Client: What is the target, and what is the starting design?

Consultant: The target is an antitoxin VbhA domain-containing protein from Mesorhizobium, possibly just one domain of it. The binder is a nanobody, numbered sequentially along its chain. Every structure and binding effect discussed here is computed, not measured.

Client: These are the sequences.

Target: MSVTDQALRYGILSAKELALLSRAFDTACRQRLVDDHSLEAEIIAEEIVAAYRHGVRSEDELIKAAGTSSHIG

Starting nanobody: QVQLQESGGGLVQPGGSLRLSCAASGSIRSIRLMGWYRQVPGKERELVATIFSDGDLQFADSARGRFTISRGNAKNTVYLQMNNLKPEDTAVYYCWSTGGPRSGAITWGQGTQVTVSS

This is the structural model for those sequences.
Amino acid sequence: MSVTDQALRYGILSAKELALLSRAFDTACRQRLVDDHSLEAEIIAEEIVAAYRHGVRSEDELIKAAGTSSHIG
Amino acid sequence: QVQLQESGGGLVQPGGSLRLSCAASGSIRSIRLMGWYRQVPGKERELVATIFSDGDLQFADSARGRFTISRGNAKNTVYLQMNNLKPEDTAVYYCWSTGGPRSGAITWGQGTQVTVSS
């Protein structure tokens, strides 16, 4: 499930916010040399959307959030 | 790379119908979802309808009950059927997709004008 698919289903409908999440996802995958169709890419997408849900709005901070451990809860 | 081309816009009277088409070309195998946004000059683009890769549908409140969205047989074409059109539906309608070489990539079409006026 792509980052945009997850965001839309969560109710993020603004084209501007979707573009922000998409750029953060693309950059995070590129920086980590992660195939965007991989399980790792799905985790990155989930981490970005989760950070957004917790109030993160900076593109740089969204990218950084995608690099952390998935076991924060 | 994915390219999107909209068609089917035009001038129609209130209460009329239009069918918009969006054809995708290029790296279409990686397209995950497609949809439509619309824009009135001076305003932000707003969601109209989305069709997800699993077939689930999403509609804006303004479109629900009047608009339907479907895929073509080849899955690289999306249609927006607009019924009972109102003057407030006047806008440029943009086809939109995600996918391409990177699954998070967003692609927009050039837009097609829909004008609803007496």

How does the nanobody sit?

Consultant: Its CDR2 packs Phe52 against target Asp5, Leu8 and Arg9, while Asp54 and Asp56 form salt bridges to that arginine. Its framework meets target Leu13 and Ala15, and CDR3 reaches target Thr4, Leu18, Ser22 and Asp36. Each candidate is compared with the reference, the best design so far.

Client: What about Leu33 to Ile in CDR1, with Arg102 to Leu in CDR3? Leu33 touches target Asp5 and Leu8; Arg102 pairs with target Asp26 but lies against Arg30.

Consultant: This comes out ahead in the prediction and becomes the reference. The pose shifts: Leu102 packs against target Phe25, Ala41 and Glu42 and makes a backbone hydrogen bond with Val3, while Ile33 keeps only Asp5. Better packing and less charge repulsion may help, though neither mutation is isolated.

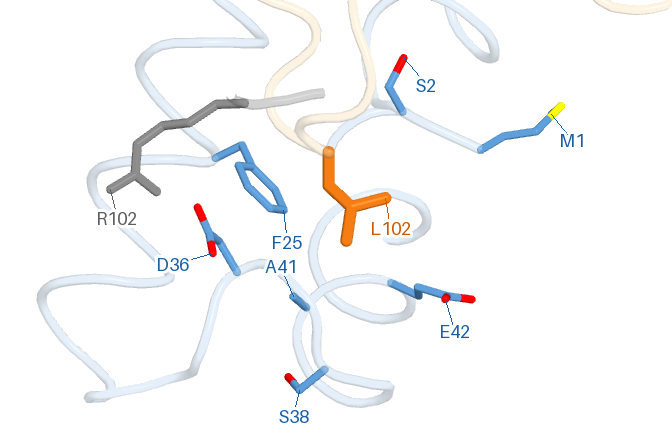
Arg102 to Leu near target Phe25, Ala41 and Glu42, with the old binder overlaid on the new pose, the old side chain gray, the new orange and target residues blue. Here and below, any dashes link polar atoms that lie close in one sampled model; only those that persist from model to model count as bonds in the text.

Client: And Phe52 to Thr, where the ring covers target Asp5, Leu8 and Arg9?

Consultant: It is predicted to diminish binding sharply. No reliable pose emerges, suggesting that threonine is too small to replace the ring.

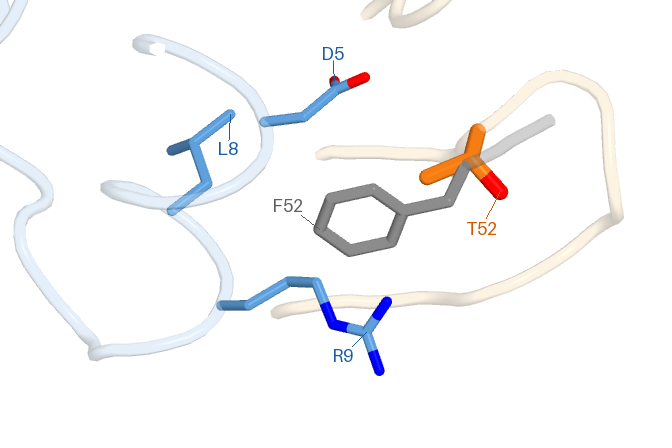
Phe52 to Thr, with target Asp5, Leu8 and Arg9.

Client: Ile28 to Thr in CDR1, with Pro101 to Arg in CDR3? Ile28 has no consistent contact, and Pro101 grazes target Ser2.

Consultant: The pair is predicted to boost binding, and both carry forward. Arg101 forms a salt bridge with target Asp36, the likelier explanation since Thr28 still makes no consistent contact.

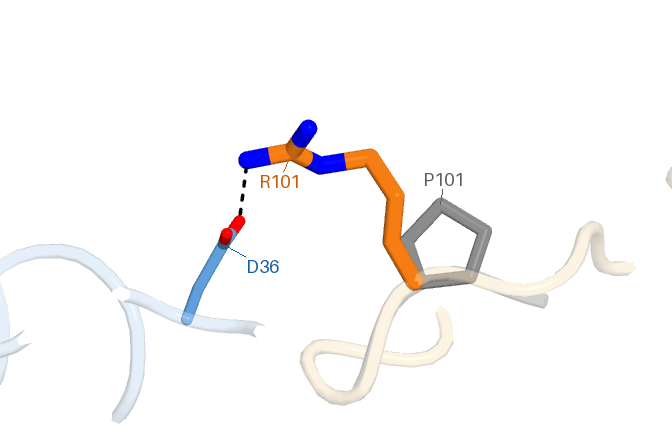
Pro101 to Arg, with target Asp36.

Client: Asp56 to Ser with Leu102 to Tyr? Asp56 pairs with target Arg9, and Leu102 rests on target Phe25, Ala41 and Glu42.

Consultant: That comes out far behind in the prediction. Ser56 only brushes Arg9, Tyr102 adds target His37, and binder Arg101 loses its bridge. Two lost charge pairs probably outweigh the added packing.

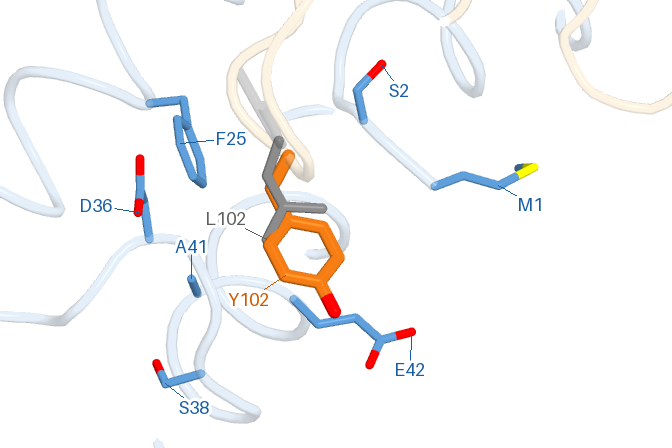
Leu102 to Tyr, near target Phe25, Asp36 and Glu42.

Client: Phe52 to Trp, over target Asp5, Leu8 and Arg9, with Ala105 to Asn, which skims target Ser22?

Consultant: Together they are predicted to diminish binding greatly. Trp52 keeps the same partners and Asn105 hydrogen-bonds to Ser22, so the contacts don't explain it.

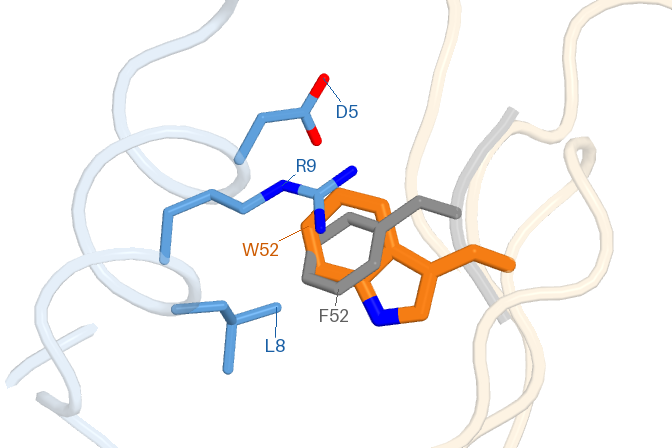
Phe52 to Trp, with target Asp5, Leu8 and Arg9.

Client: Asp56 to Asn, opposite target Arg9, with Leu102 to Phe, beside target Phe25?

Consultant: This candidate also lands far behind in the prediction. Neutral Asn56 hardly reaches Arg9, Phe102 adds target His37, and binder Arg101 gives up target Asp36. Either broken salt bridge could be costly.

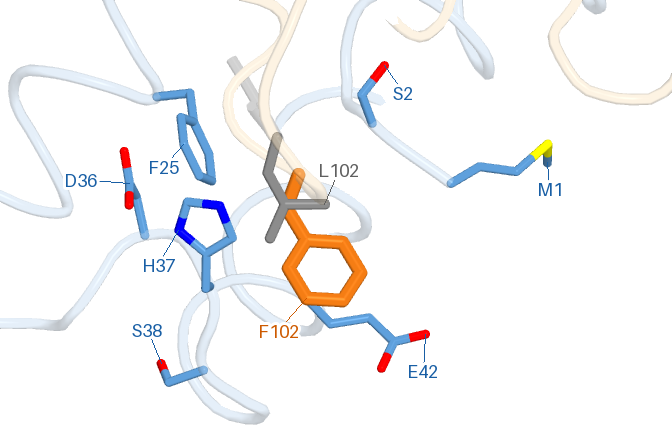
Leu102 to Phe, near target Phe25, Asp36 and His37.

Client: Phe52 to Tyr alone, on that Asp5, Leu8 and Arg9 patch of the target?

Consultant: It is predicted to diminish binding. Tyr52 keeps Asp5 and Arg9 but loses Leu8, so the added hydroxyl may pull the ring off its greasy partner.

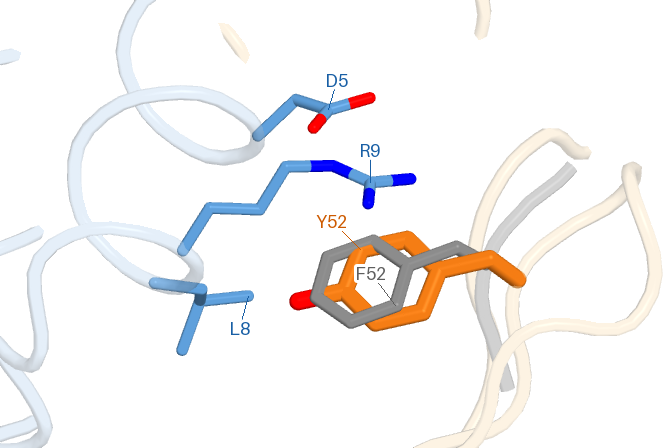
Phe52 to Tyr, with target Asp5, Leu8 and Arg9.

Client: Asp54 to Phe with Leu102 to Gln? They currently meet target Arg9 and the patch around target Phe25, respectively.

Consultant: In the prediction, this comes out behind. Phe54 finds no steady partner, while Gln102 keeps leucine's contacts, touches target Asp36 and hydrogen-bonds to the Glu42 backbone. The lost Arg9 bridge may matter, but so may the polar side chain at 102.

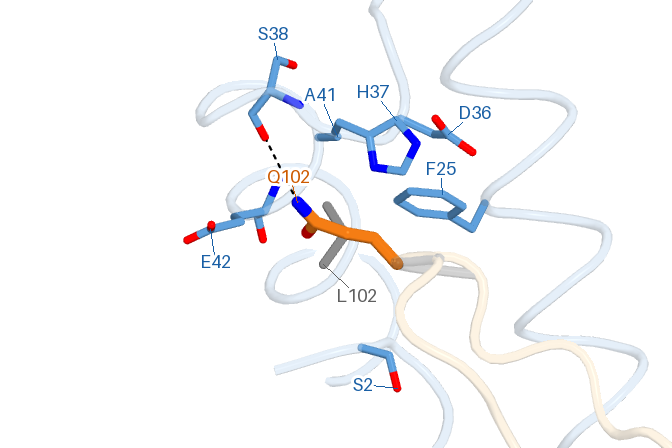
Leu102 to Gln, near target Phe25, Asp36 and Glu42.

Client: Leu102 to Tyr by itself, against target Phe25, Ala41 and Glu42?

Consultant: Alone, it is predicted to diminish binding markedly. Tyr102 adds target Met1 and His37 and a hydrogen bond to Glu42, yet binder Arg101 loses target Asp36. The larger ring probably disturbs its neighbour's salt bridge.

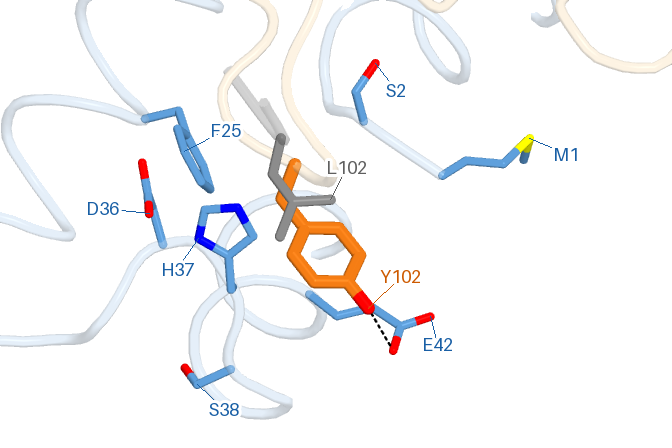
Leu102 to Tyr, near target Met1, His37 and Glu42.

Client: Ile33 to Leu, restoring the original residue? Ile33 touches target Asp5.

Consultant: This comes out ahead in the prediction and is the new reference. Leu33 also touches just Asp5, and binder Glu44 loses a bridge to target Lys16, so the contacts leave the gain unexplained. It does suggest that Leu102 drove the earlier improvement.

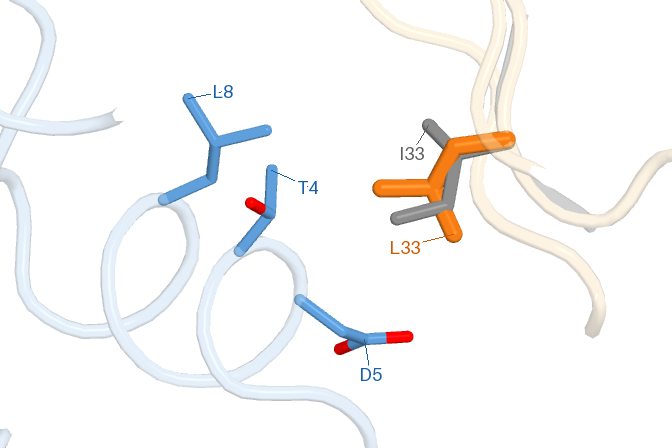
Ile33 to Leu, with target Thr4, Asp5 and Leu8.

Client: Gly104 to Ser in CDR3? The glycine's backbone now hydrogen-bonds to target Thr4.

Consultant: That small addition is predicted to diminish binding substantially. Ser104's backbone bonds to target Ser22 instead, and binder Ile106 leaves Thr4. The loop may need glycine's flexibility or small size.

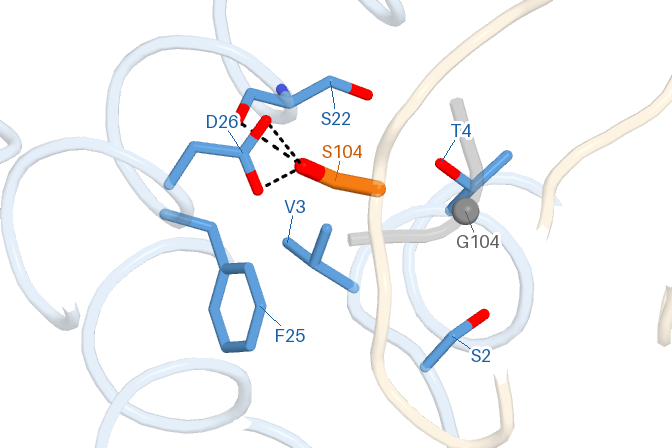
Gly104 to Ser, near target Thr4 and Ser22.

Client: Thr98 to Gln, where the CDR3 threonine leans on target Thr4?

Consultant: It comes out behind in the prediction. Gln98 swaps that packing for a hydrogen bond to target Ser2, apparently a poor trade.

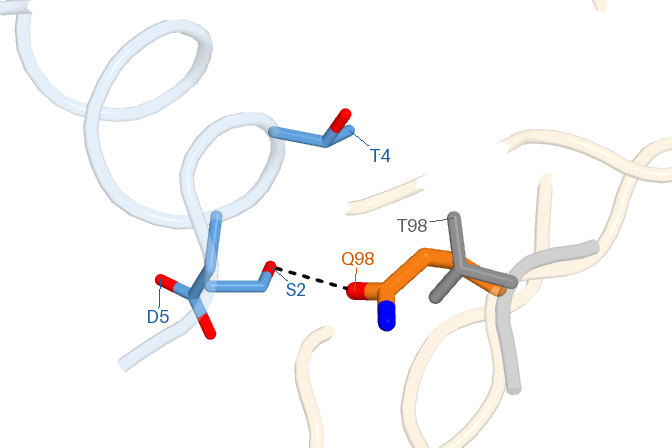
Thr98 to Gln, with target Ser2, Thr4 and Asp5.

Client: Leu33 to Ser, at target Asp5, with Leu102 to Tyr, at target Phe25?

Consultant: The prediction puts this far behind. Ser33 hydrogen-bonds to Asp5 and Tyr102 to target Glu42, but binder Arg101's bridge breaks again. Tyrosine alone is costly, so serine's share is unclear.

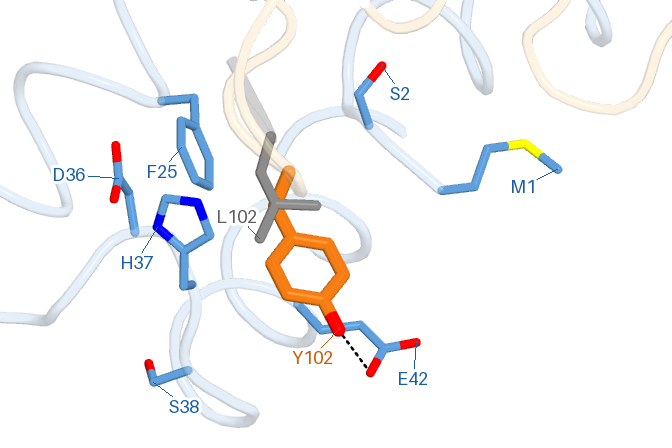
Leu102 to Tyr, near target Phe25, Asp36 and Glu42.

Client: Leu102 to Phe with Gly104 to Pro? Their backbones bond to target Val3 and Thr4, respectively.

Consultant: They are predicted to diminish binding heavily. The pose shifts, Phe102 merely grazes target Asp36, Pro104 bonds to target Ser22, and binder Arg101 and Ser103 lose their contacts. Added bulk and rigidity probably reshape the loop.

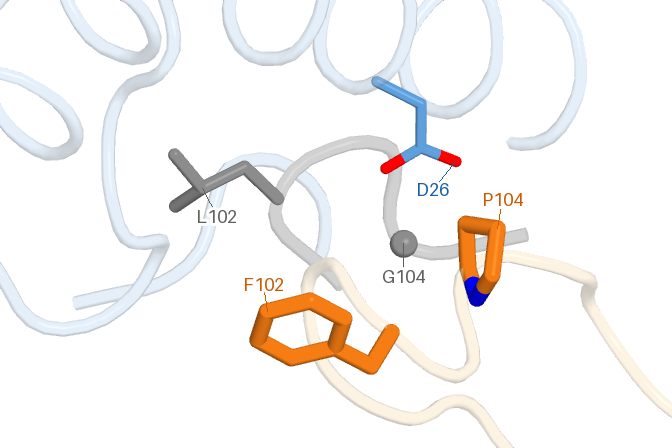
Leu102 to Phe and Gly104 to Pro, with target Asp26 and the old binder overlaid on the new pose.

Client: Ser103 to Met with Ile106 to Phe? Ser103 meets target Ser22 and Phe25; Ile106 rests on target Thr4 and Leu18.

Consultant: This pair comes out far behind in the prediction. Phe106 gains target Ala19, but Met103 only brushes target Ser2 and Thr4, and the backbone bonds from binder 102 and 104 vanish. The larger residues seem to unseat the loop.

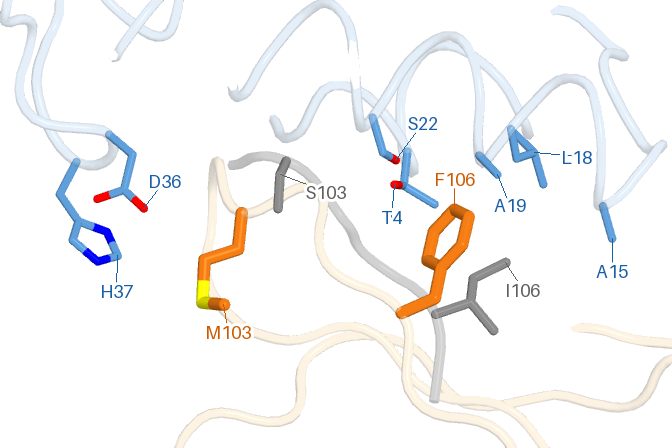
Ser103 to Met and Ile106 to Phe, near target Thr4, Leu18, Ala19 and Ser22.

Client: Asp56 to Thr, facing target Arg9, with Gly104 to Asn, facing target Thr4?

Consultant: These are predicted to diminish binding severely. Thr56 scarcely contacts Arg9, Asn104 switches to target Ser22, and binder Leu102 loses target Val3, Phe25 and Ala41. Both the lost charge and the displaced loop may contribute.

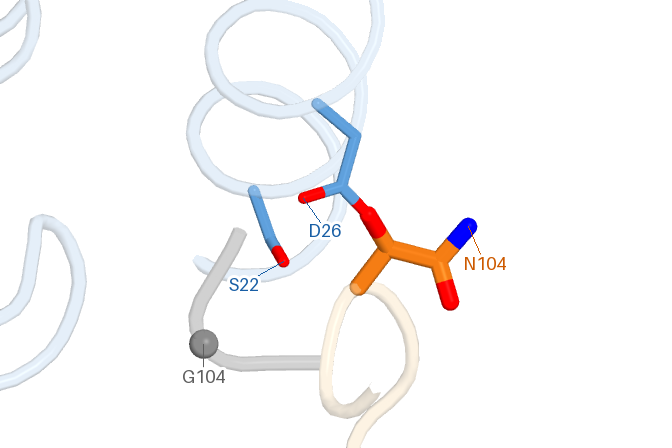
Gly104 to Asn, with target Ser22 and Asp26 and the old binder overlaid on the new pose.

Client: Leu102 to Phe, by target Phe25, with Ile106 to Met, on target Thr4 and Leu18?

Consultant: The candidate ends up far behind in the prediction. Met106 retains only Leu18, Phe102 adds target His37, and binder Arg101 loses its bridge. That fits the idea that a ring at 102 disrupts its neighbour.

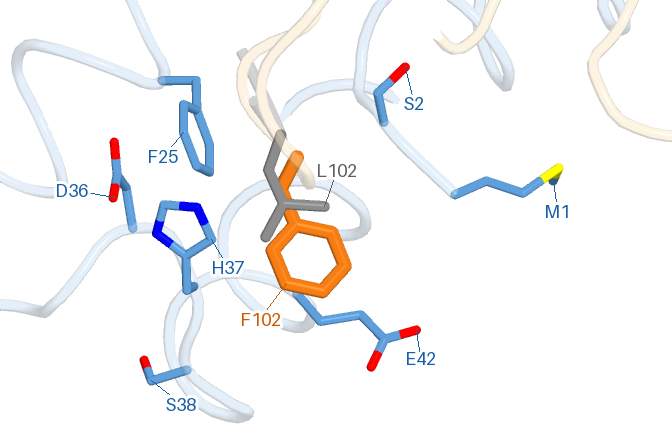
Leu102 to Phe, near target Phe25, Asp36 and His37.

Client: Leu33 to Thr, on target Asp5, with Leu102 to Arg, on target Phe25, Ala41 and Glu42?

Consultant: This is predicted to diminish binding. Thr33 hydrogen-bonds to Asp5. Arg102 keeps leucine's contacts, reaches target Ala45 and hydrogen-bonds to Asp36, while binder Arg101 loses that partner. The arginines may compete, though Thr33 could share the cost.

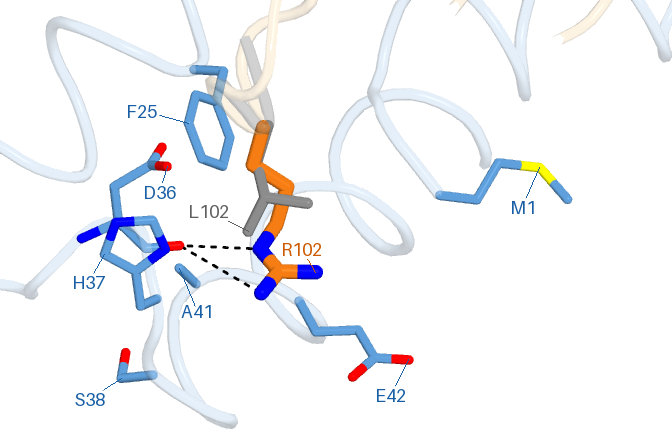
Leu102 to Arg, near target Phe25, Asp36 and Glu42.

Client: Which design is best overall?

Consultant: The one carrying Ile28 to Thr, Pro101 to Arg and Arg102 to Leu, with Leu33 restored. It comes out far ahead of the start in the prediction, with a confidently modelled interface.

Final nanobody: QVQLQESGGGLVQPGGSLRLSCAASGSTRSIRLMGWYRQVPGKERELVATIFSDGDLQFADSARGRFTISRGNAKNTVYLQMNNLKPEDTAVYYCWSTGGRLSGAITWGQGTQVTVSS

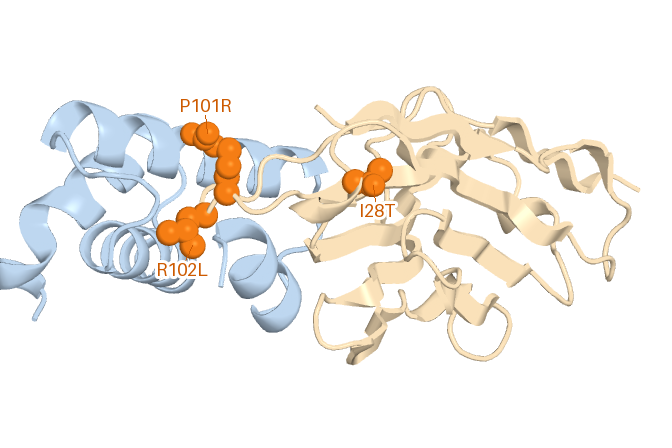
The final complex, with the target pale blue, the binder pale orange and side chains that differ from the start as orange spheres.

Client: So what does this target want from a binder?

Consultant: The predictions favor Phe52 over target Leu8, with acidic residues at binder 54 and 56 facing target Arg9. In CDR3, they favor Arg101 paired with target Asp36, a medium-sized hydrophobic Leu102 against target Phe25, and glycine at 104. Leu33 and Thr98 are preferred against target Asp5 and Thr4, and Ser103 and Ile106 are worth keeping, though they were only changed in pairs.

The predictions disfavor replacing Phe52, putting rings at 102 or any side chain at 104, and giving up salt bridges or packing for extra hydrogen bonds.